The target is an EfeO-type cupredoxin-like domain-containing protein from an unclassified Bdellovibrio.

Target sequence: MKKIFIALVAILNLQIAYAKDKPQTISLSVTENGFEPSEIKVKPGTHVILKVTRKTDQTCATEIQIKEKKIKQKLDKDKVATVDIGTLQKGDIRFACGMDMISGHIIAE

Starting antibody Fv, numbered sequentially along each chain: VH: QVQLVQSGAEVKKPGASVKVSCKASGYNFTDSSIHWVRQAPGQGLEYMGWIDPYSGGANYAQKFQGRVTMTRDTSISTVYMEVRRLRSDDTAVYYCATSVDDEWVWGQGTLVTVSS VL: DIVMTQSPSSLSASVGDRVTITCRASQNIKNDVHWYQHEPGKAPKLLIYAADNLAGGVTSRFSGSGSGTDFTLTISTLQPEDFATYYCLQVLKHPPTFGGGTKVDIK

Predicted structure:
């Protein structure tokens, strides 16, 4: 009885850990037009990592912010910035330049 | 305290140029872009563009491309916005703005009057 | 550029009235709209960011709603200090673009 229950709990824990250990990496560029892509769709429960590259000085996005996650990160030109969003529940996570004058969305649905 | 202080009002003739300054204080000048917005008498707000003070790179709304130049001097924490070949419809109050620590800060505005 | 069509262009209302101002975007901009108050002789003031978030220090009489293409600013109980012009601003793509403004006059 207890040995079977322990084994079942261990199997469930492995499945949860496996899901949390497989992040989805998504490339994001900053151009003169804004964030490209400006809309990213993922499934709920996805651990999202953004790889953000600012390709221009002609932008307000020298910084990316995600207020809902309390994330603020500088974007040096032509350097990849890694932004760990965490595991997303169903919803819409908005990101923006530091001035919030251009924006984008990660939609988990 | 974050502040943007703009240069004083100017009166210009058509065909001239105007250069409005915007001096920043109370934060690290190169950490935030400076935006420019204007309002003509009896009109709404009109977005002009931004400048990144770190790089000096600027991006203009299409209407202003070719007539407007934004520059900065990091040694005095100041950005400049120049409008060339002024017309009577460039008469407006010009504002600079930035955002620091999730708070929006605007300059006090600069009236530029273009009259013959 | 993304066009923001704001209505009405002006309105008159009494103190205590509920006031509703609308903006329509020329394309889907999700919730990427800010609302500004502009009083003559003063700098513009941010009221609402990202469609429905109250800016710091702004009275809860102001609220925002909408998504996609249709957005609304509401003043629940108009006060004498709310006499101003109100603007929506899209912030999805460069260049950010203002609506035409709504002048609120108190009767």
């Amino acid at each position: 009885m207890k040995k079977i229950f322990i084994a079942l709990v261990a199997i469930l824990n492995l499945q949860i850990a496996y899901a949390k250990d497989k992040p989805q990496t998504i490339s994001l560029s900053v151009t003169e037009n804004g964030f490209e892509p400006s809309e990213i769709k993922v499934k709920p429960g996805t651990h999202v990592i953004l790889k953000v590259t600012r390709k221009t000085d002609q932008t307000c996005a020298t910084e990316i912010q995600i207020k809902e996650k309390k994330i603020k990160q500088k974007l040096d030109k032509d350097k990849v910035a890694t932004v760990d969003i965490g595991t997303l529940q169903k919803g819409d996570i908005r990101f923006a330049c530091g001035m919030d004058m251009i924006s984008g969305h990660i939609i988990a649905e | 305290q974050v502040q943007l202080v703009q240069s004083g009002a100017e009166v210009k003739k058509p065909g001239a140029s105007v250069k409005v300054s915007c001096k920043a204080s109370g934060y690290n000048f190169t950490d935030s872009s400076i935006h420019w917005v204007r309002q003509a008498p009896g009109q709404g707000l009109e977005y002009m563009g931004w400048i990144d003070p770190y790089s000096g790179g600027a991006n203009y709304a299409q209407k202003f491309q070719g007539r407007v130049t934004m520059t900065r001097d990091t040694s005095i924490s100041t950005v400049y916005m120049e409008v060339r070949r002024l017309r009577s419809d460039d008469t407006a109050v010009y504002y600079c703005a930035t955002s620091v620590d999730d708070e929006w800060v605007w300059g006090q505005g600069t009236l530029v009057t273009v009259s013959s | 550029d993304i066009v923001m069509t704001q209505s009405p262009s002006s309105l008159s209302a009494s103190v205590g009235d509920r006031v509703t101002i609308t903006c329509r975007a020329s394309q889907n901009i999700k919730n990427d709209v800010h609302w500004y108050q502009h009083e003559p002789g003063k700098a513009p003031k941010l009221l609402i960011y990202a469609a429905d978030n109250l800016a710091g220090g702004v009275t809860s009489r102001f609220s925002g709603s909408g998504s996609g293409t249709d957005f609304t600013l509401t003043i629940s109980t108009l006060q004498p200090e709310d006499f101003a012009t109100y603007y929506c601003l899209q912030v999805l793509k460069h260049p950010p673009t203002f609506g035409g403004g709504t002048k609120v006059d108190i009767k």

All structures and binding changes here are computed predictions, not measurements.

## Design 1: H:D31Y + H:D52G

Both substitutions remove a heavy-chain aspartate (H: and L: mark the antibody's chains, and target residues have no prefix). H:D31 only grazes E63, while H:D52 rests against T62. The pair comes out behind in the prediction, so the starting antibody remains the parent sequence.

The tyrosine's backbone hydrogen-bonds to T62, but the glycine hardly reaches D57 and T59. A backbone hydrogen bond between L:L92 and S103 also disappears, which may contribute to the setback.

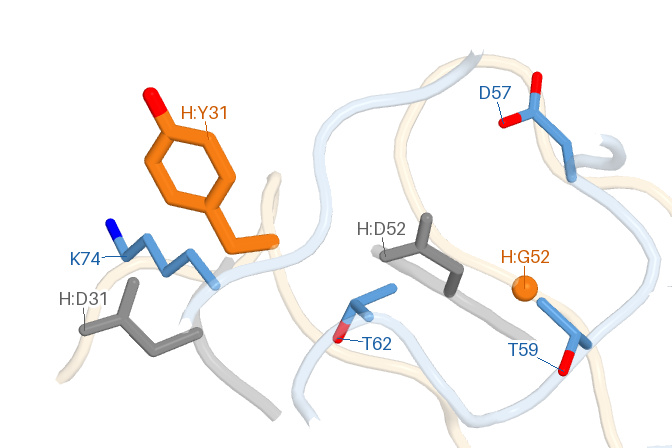
H:D31Y + H:D52G near D57, T59, T62 and K74, with old side chains gray, new ones orange and target residues blue. These views use one predicted model apiece and draw its polar contacts as dashes; the text follows the consensus of the predictions, so the two can differ.

## Design 2: H:S33G

In CDR-H1, H:S33 lies against C60 and M99. Removing its side chain is predicted to be beneficial, and the glycine joins the parent sequence.

It only brushes M99. Elsewhere, H:D102 gains a salt bridge to K72 and L:K30 reaches I107, while H:D52 leaves T62. The extra room may let the antibody settle differently against the target.

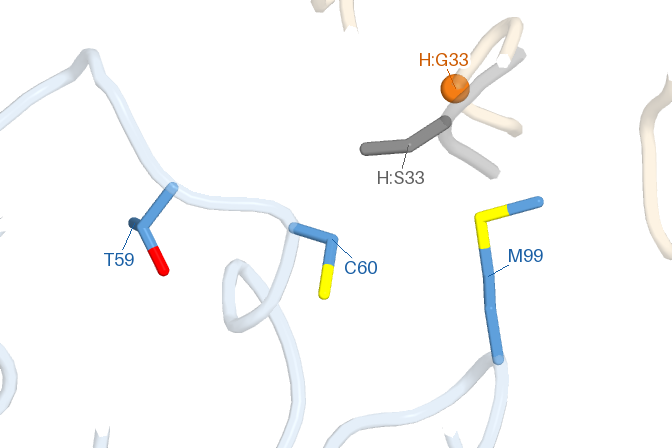
H:S33G beside T59, C60 and M99.

## Design 3: L:K30Y + L:P96L

L:K30 in CDR-L1 forms a salt bridge with E39 and touches H105 and I107. L:P96 in CDR-L3 sits against M101. Together, the substitutions are predicted to be strongly damaging and are dropped.

The tyrosine keeps the same neighbors but trades the salt bridge for a hydrogen bond. The leucine still meets M101, while H:N59 loses its bond to the E32 backbone. Lost charge or a reshaped CDR-L3 could be responsible, and this pair cannot separate them.

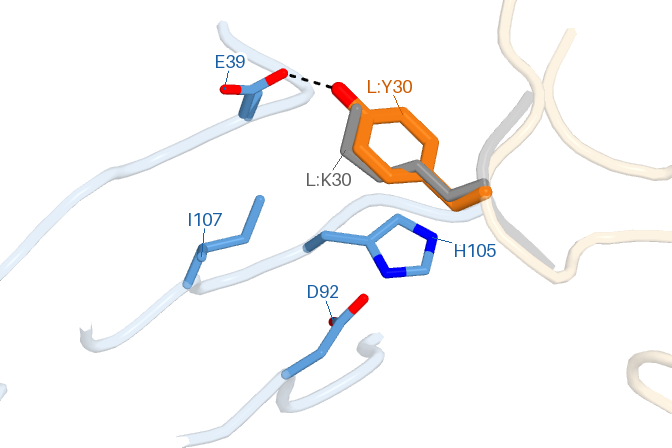
L:K30Y among E39, D92, H105 and I107.

## Design 4: H:Y54K + L:K93R

H:Y54 in CDR-H2 has no lasting contact with the target, and L:K93 in CDR-L3 just skims N33 and I102. This design comes out ahead in the prediction and becomes the parent sequence.

The new residues are as loosely engaged as the old, so the contacts do not explain the gain.

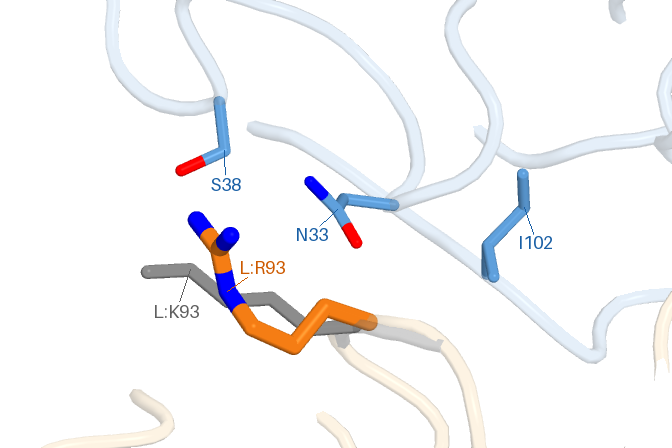
L:K93R near N33, S38 and I102.

## Design 5: H:S55A + L:R93K

H:S55 in CDR-H2 leans on D57, while L:R93 lightly touches N33 and I102. The combination is predicted to be deleterious, and the parent sequence stands.

Alanine and lysine preserve those contacts, though L:H94 no longer rests against N33. That loss or the missing serine hydroxyl might matter, but neither substitution is tested alone here.

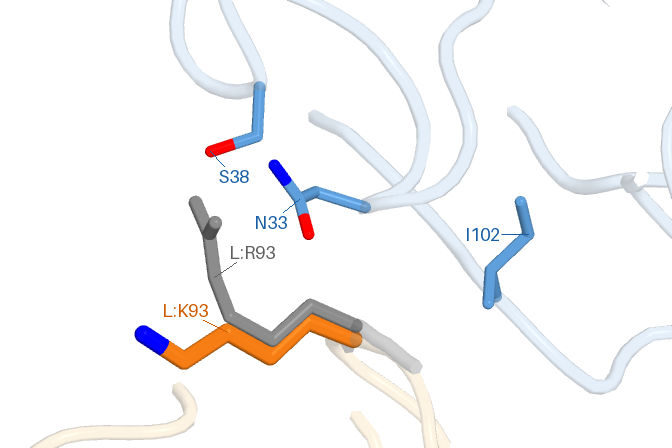
L:R93K alongside N33, S38 and I102.

## Design 6: H:W104D + L:R93N

H:W104 in CDR-H3 covers M99 and M101, and L:R93 is at the fringe of N33 and I102. Replacing both is predicted to be neutral, and neither change is kept.

The asparagine stays peripheral and the aspartate makes no stable contact. H:H35 loses M99 and H:Y47 loses M101, but H:W50 picks up M99, perhaps compensating for the missing tryptophan.

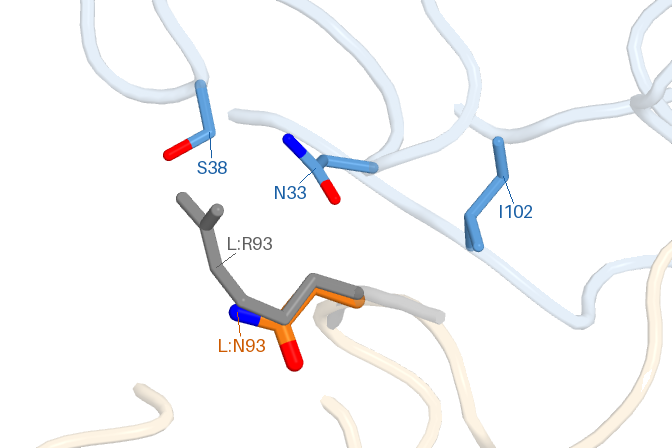
L:R93N with N33, S38 and I102.

## Design 7: L:K30H + L:H94F

L:K30 pairs its charge with E39 and touches H105 and I107. L:H94 lies against N33, their backbones hydrogen-bonded. The substitutions are predicted to be advantageous, and both enter the parent sequence.

L:H30 hydrogen-bonds to E39 and stays against H105, while L:F94 preserves both interactions with N33. The E39 salt bridge therefore seems dispensable. Either ring might fit its surroundings better, but no added contact accounts for the gain.

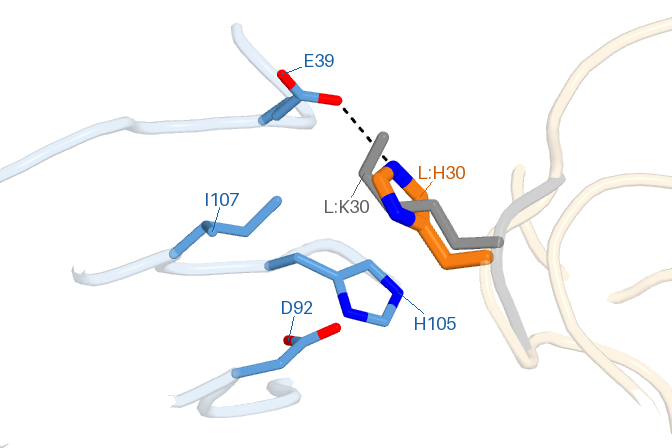
L:K30H among E39, D92, H105 and I107.

## Design 8: L:D32E + L:P96G

L:D32 in CDR-L1 makes a salt bridge to R94 and hydrogen bonds to S103 and H105, while L:P96 borders M101. The prediction puts this pair far behind, and it is discarded.

Glutamate keeps the polar partners, but glycine scarcely reaches M101. H:W104 also loses M101, and L:H34 loses its bond to the D100 backbone. A looser methionine pocket is a plausible cause, although the longer acid could also shift the fit.

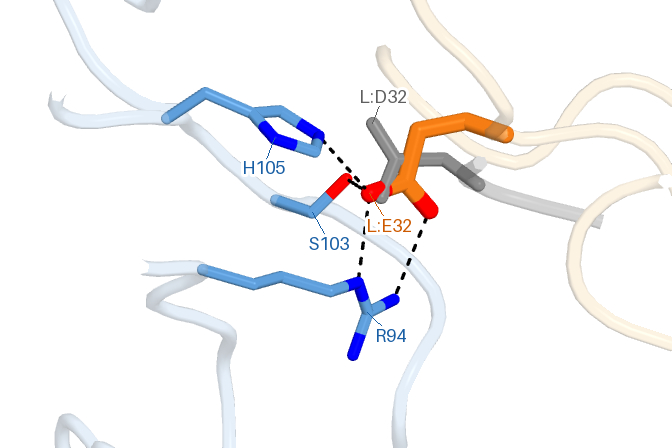
L:D32E facing R94, S103 and H105.

## Design 9: L:R93K

In the current parent sequence, L:R93 rests on N33 and forms a salt bridge with E36. Lysine is predicted to be tolerated, with no real change, so arginine stays.

The lysine lacks the bridge and only grazes N33 and I102. That ion pair apparently adds little, as is common where water competes for the charges.

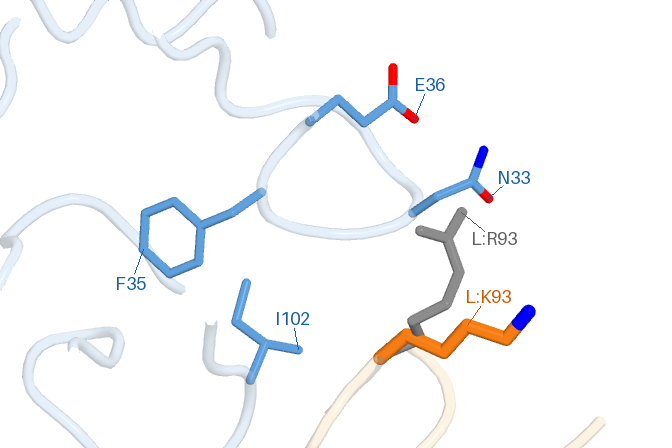
L:R93K near N33, F35, E36 and I102.

## Design 10: H:T98D + L:L92P

H:T98 in CDR-H3 has faint contact with M99, and L:L92 in CDR-L3 shares a backbone hydrogen bond with S103. Predicted to be severely deleterious, the pair is not carried forward.

The aspartate makes no sustained contact. Proline keeps the S103 bond, but neighboring L:V91 loses a bond to that serine, L:L89 leaves M101 and L:A50 leaves R94. Proline may distort the loop, or a new charge near M99 may be costly.

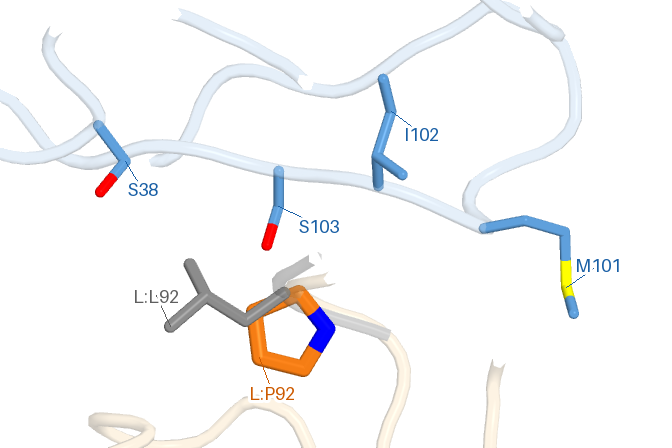
L:L92P beside S38, M101, I102 and S103.

## Design 11: L:A50G

L:A50 in CDR-L2 nestles against R94. Deleting its methyl group is predicted to be highly damaging, so alanine stays.

Glycine has no lasting target contact, and the other contacts hold. The methyl probably supports R94, the salt-bridge partner of L:D32, and glycine may also make the loop more flexible.

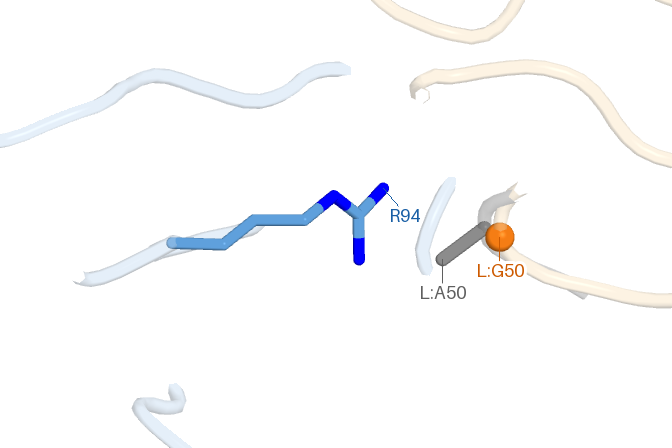
L:A50G next to R94.

## Design 12: H:G57Y + L:A50T

H:G57 in CDR-H2 sits at the edge of D57, while L:A50 contacts R94. This design comes out well behind in the prediction, a large loss that leaves the parent sequence unchanged.

The tyrosine lies against D57 and hydrogen-bonds to it, and threonine still meets R94. However, H:S55 loses D57, H:Y47 loses M101 and H:W104 loses M99, as H:W50 takes up both methionines. Added bulk at either site may push the interface out of register.

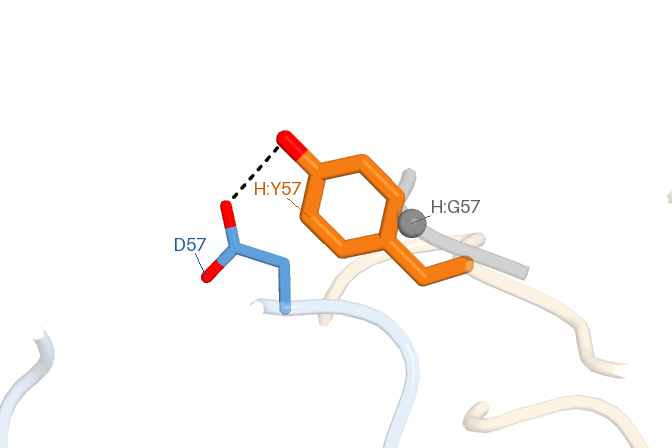
H:G57Y next to D57.

## Design 13: L:R93K + L:P96L

Within CDR-L3, L:R93 engages N33 and E36, and L:P96 flanks M101. The result is predicted to be strongly deleterious, and neither substitution is kept.

Lysine gives up the E36 bridge. Leucine still touches M101, but H:Y47 and L:L89 lose it, and L:F94 loses its backbone bond to N33. Since L:R93K alone is neutral, L:P96L is the likely cause. The compact proline ring probably shapes both loop and pocket.

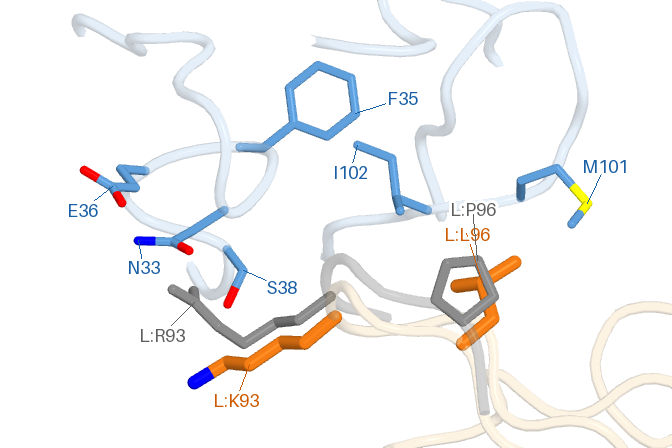
L:R93K + L:P96L with N33, E36, M101 and I102.

## Design 14: H:A58S + L:N31Y

H:A58 in CDR-H2 skims D57 and Q58, as L:N31 in CDR-L1 does R94 and H105. The pair comes out level in the prediction, and the parent sequence is retained.

Serine remains marginal. Tyrosine hydrogen-bonds to D92 and spreads across D92, R94 and H105. The cost of stripping water from these polar residues may cancel the added contact.

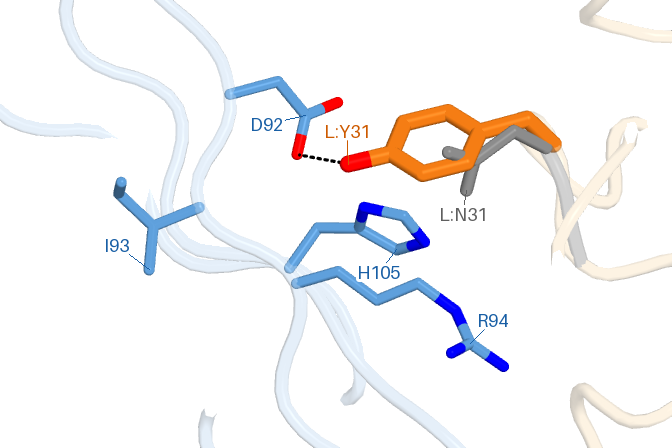
L:N31Y near D92, I93, R94 and H105.

## Design 15: H:A58P + L:N31D

Again, H:A58 is only just in reach of D57 and Q58, and L:N31 of R94 and H105. These substitutions are predicted to be very damaging and are set aside.

The aspartate gains a salt bridge to R94, and proline merely brushes Q58, so the contacts do not explain the loss. Proline might strain CDR-H2, or the new acid might repel neighboring L:D32.

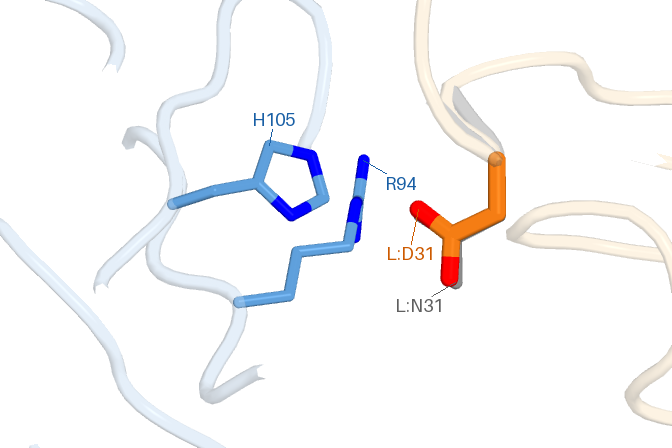
L:N31D beside R94 and H105.

## The resulting antibody

Design 7 is the best overall, far ahead of the start in the prediction and with a confidently modelled interface. It carries H:S33G + H:Y54K + L:K30H + L:K93R + L:H94F.

Final sequence: VH: QVQLVQSGAEVKKPGASVKVSCKASGYNFTDSGIHWVRQAPGQGLEYMGWIDPKSGGANYAQKFQGRVTMTRDTSISTVYMEVRRLRSDDTAVYYCATSVDDEWVWGQGTLVTVSS VL: DIVMTQSPSSLSASVGDRVTITCRASQNIHNDVHWYQHEPGKAPKLLIYAADNLAGGVTSRFSGSGSGTDFTLTISTLQPEDFATYYCLQVLRFPPTFGGGTKVDIK

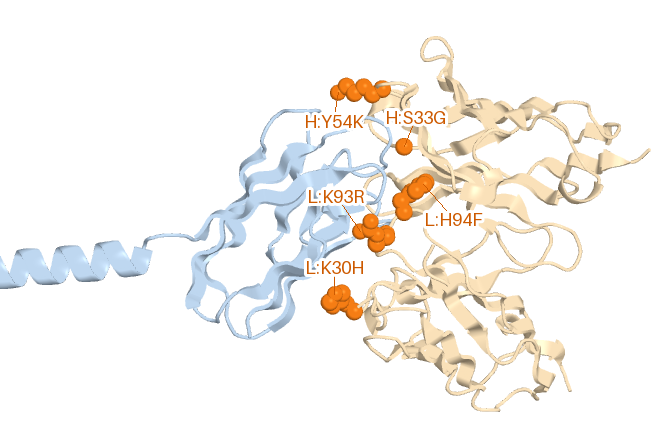
The final complex, with the target pale blue, the antibody pale orange and side chains that differ from the start as orange spheres.

## What this target wants

The predictions favor a largely nonpolar, aromatic pocket around M99 and M101, built from H:H35, H:Y47, H:S99, H:W104, L:L89, L:V91 and L:P96. Keep the proline, since every design replacing it falls far behind. H:W104 appears more negotiable, and nearby H:33 prefers glycine to serine.

Polar contacts surround this pocket. L:D32 supplies an acid for R94 and hydrogen bonds for S103 and H105, with alanine at L:50 alongside R94. L:H30 bonds to E39, L:H34 and H:N59 bond to the target's backbone, and the CDR-L3 backbone engages S103 and N33. Histidine at L:30 and phenylalanine at L:94 are favored as a pair, as are H:K54 and L:R93, though L:93 accepts lysine too.

The predictions argue against glycine at L:50 and, less certainly because the substitutions came in pairs, against new prolines at L:92 or H:58 and extra bulk at L:50 or H:57. They favor preserving loop shape and a close fit over adding another salt bridge or hydrogen bond at the rim.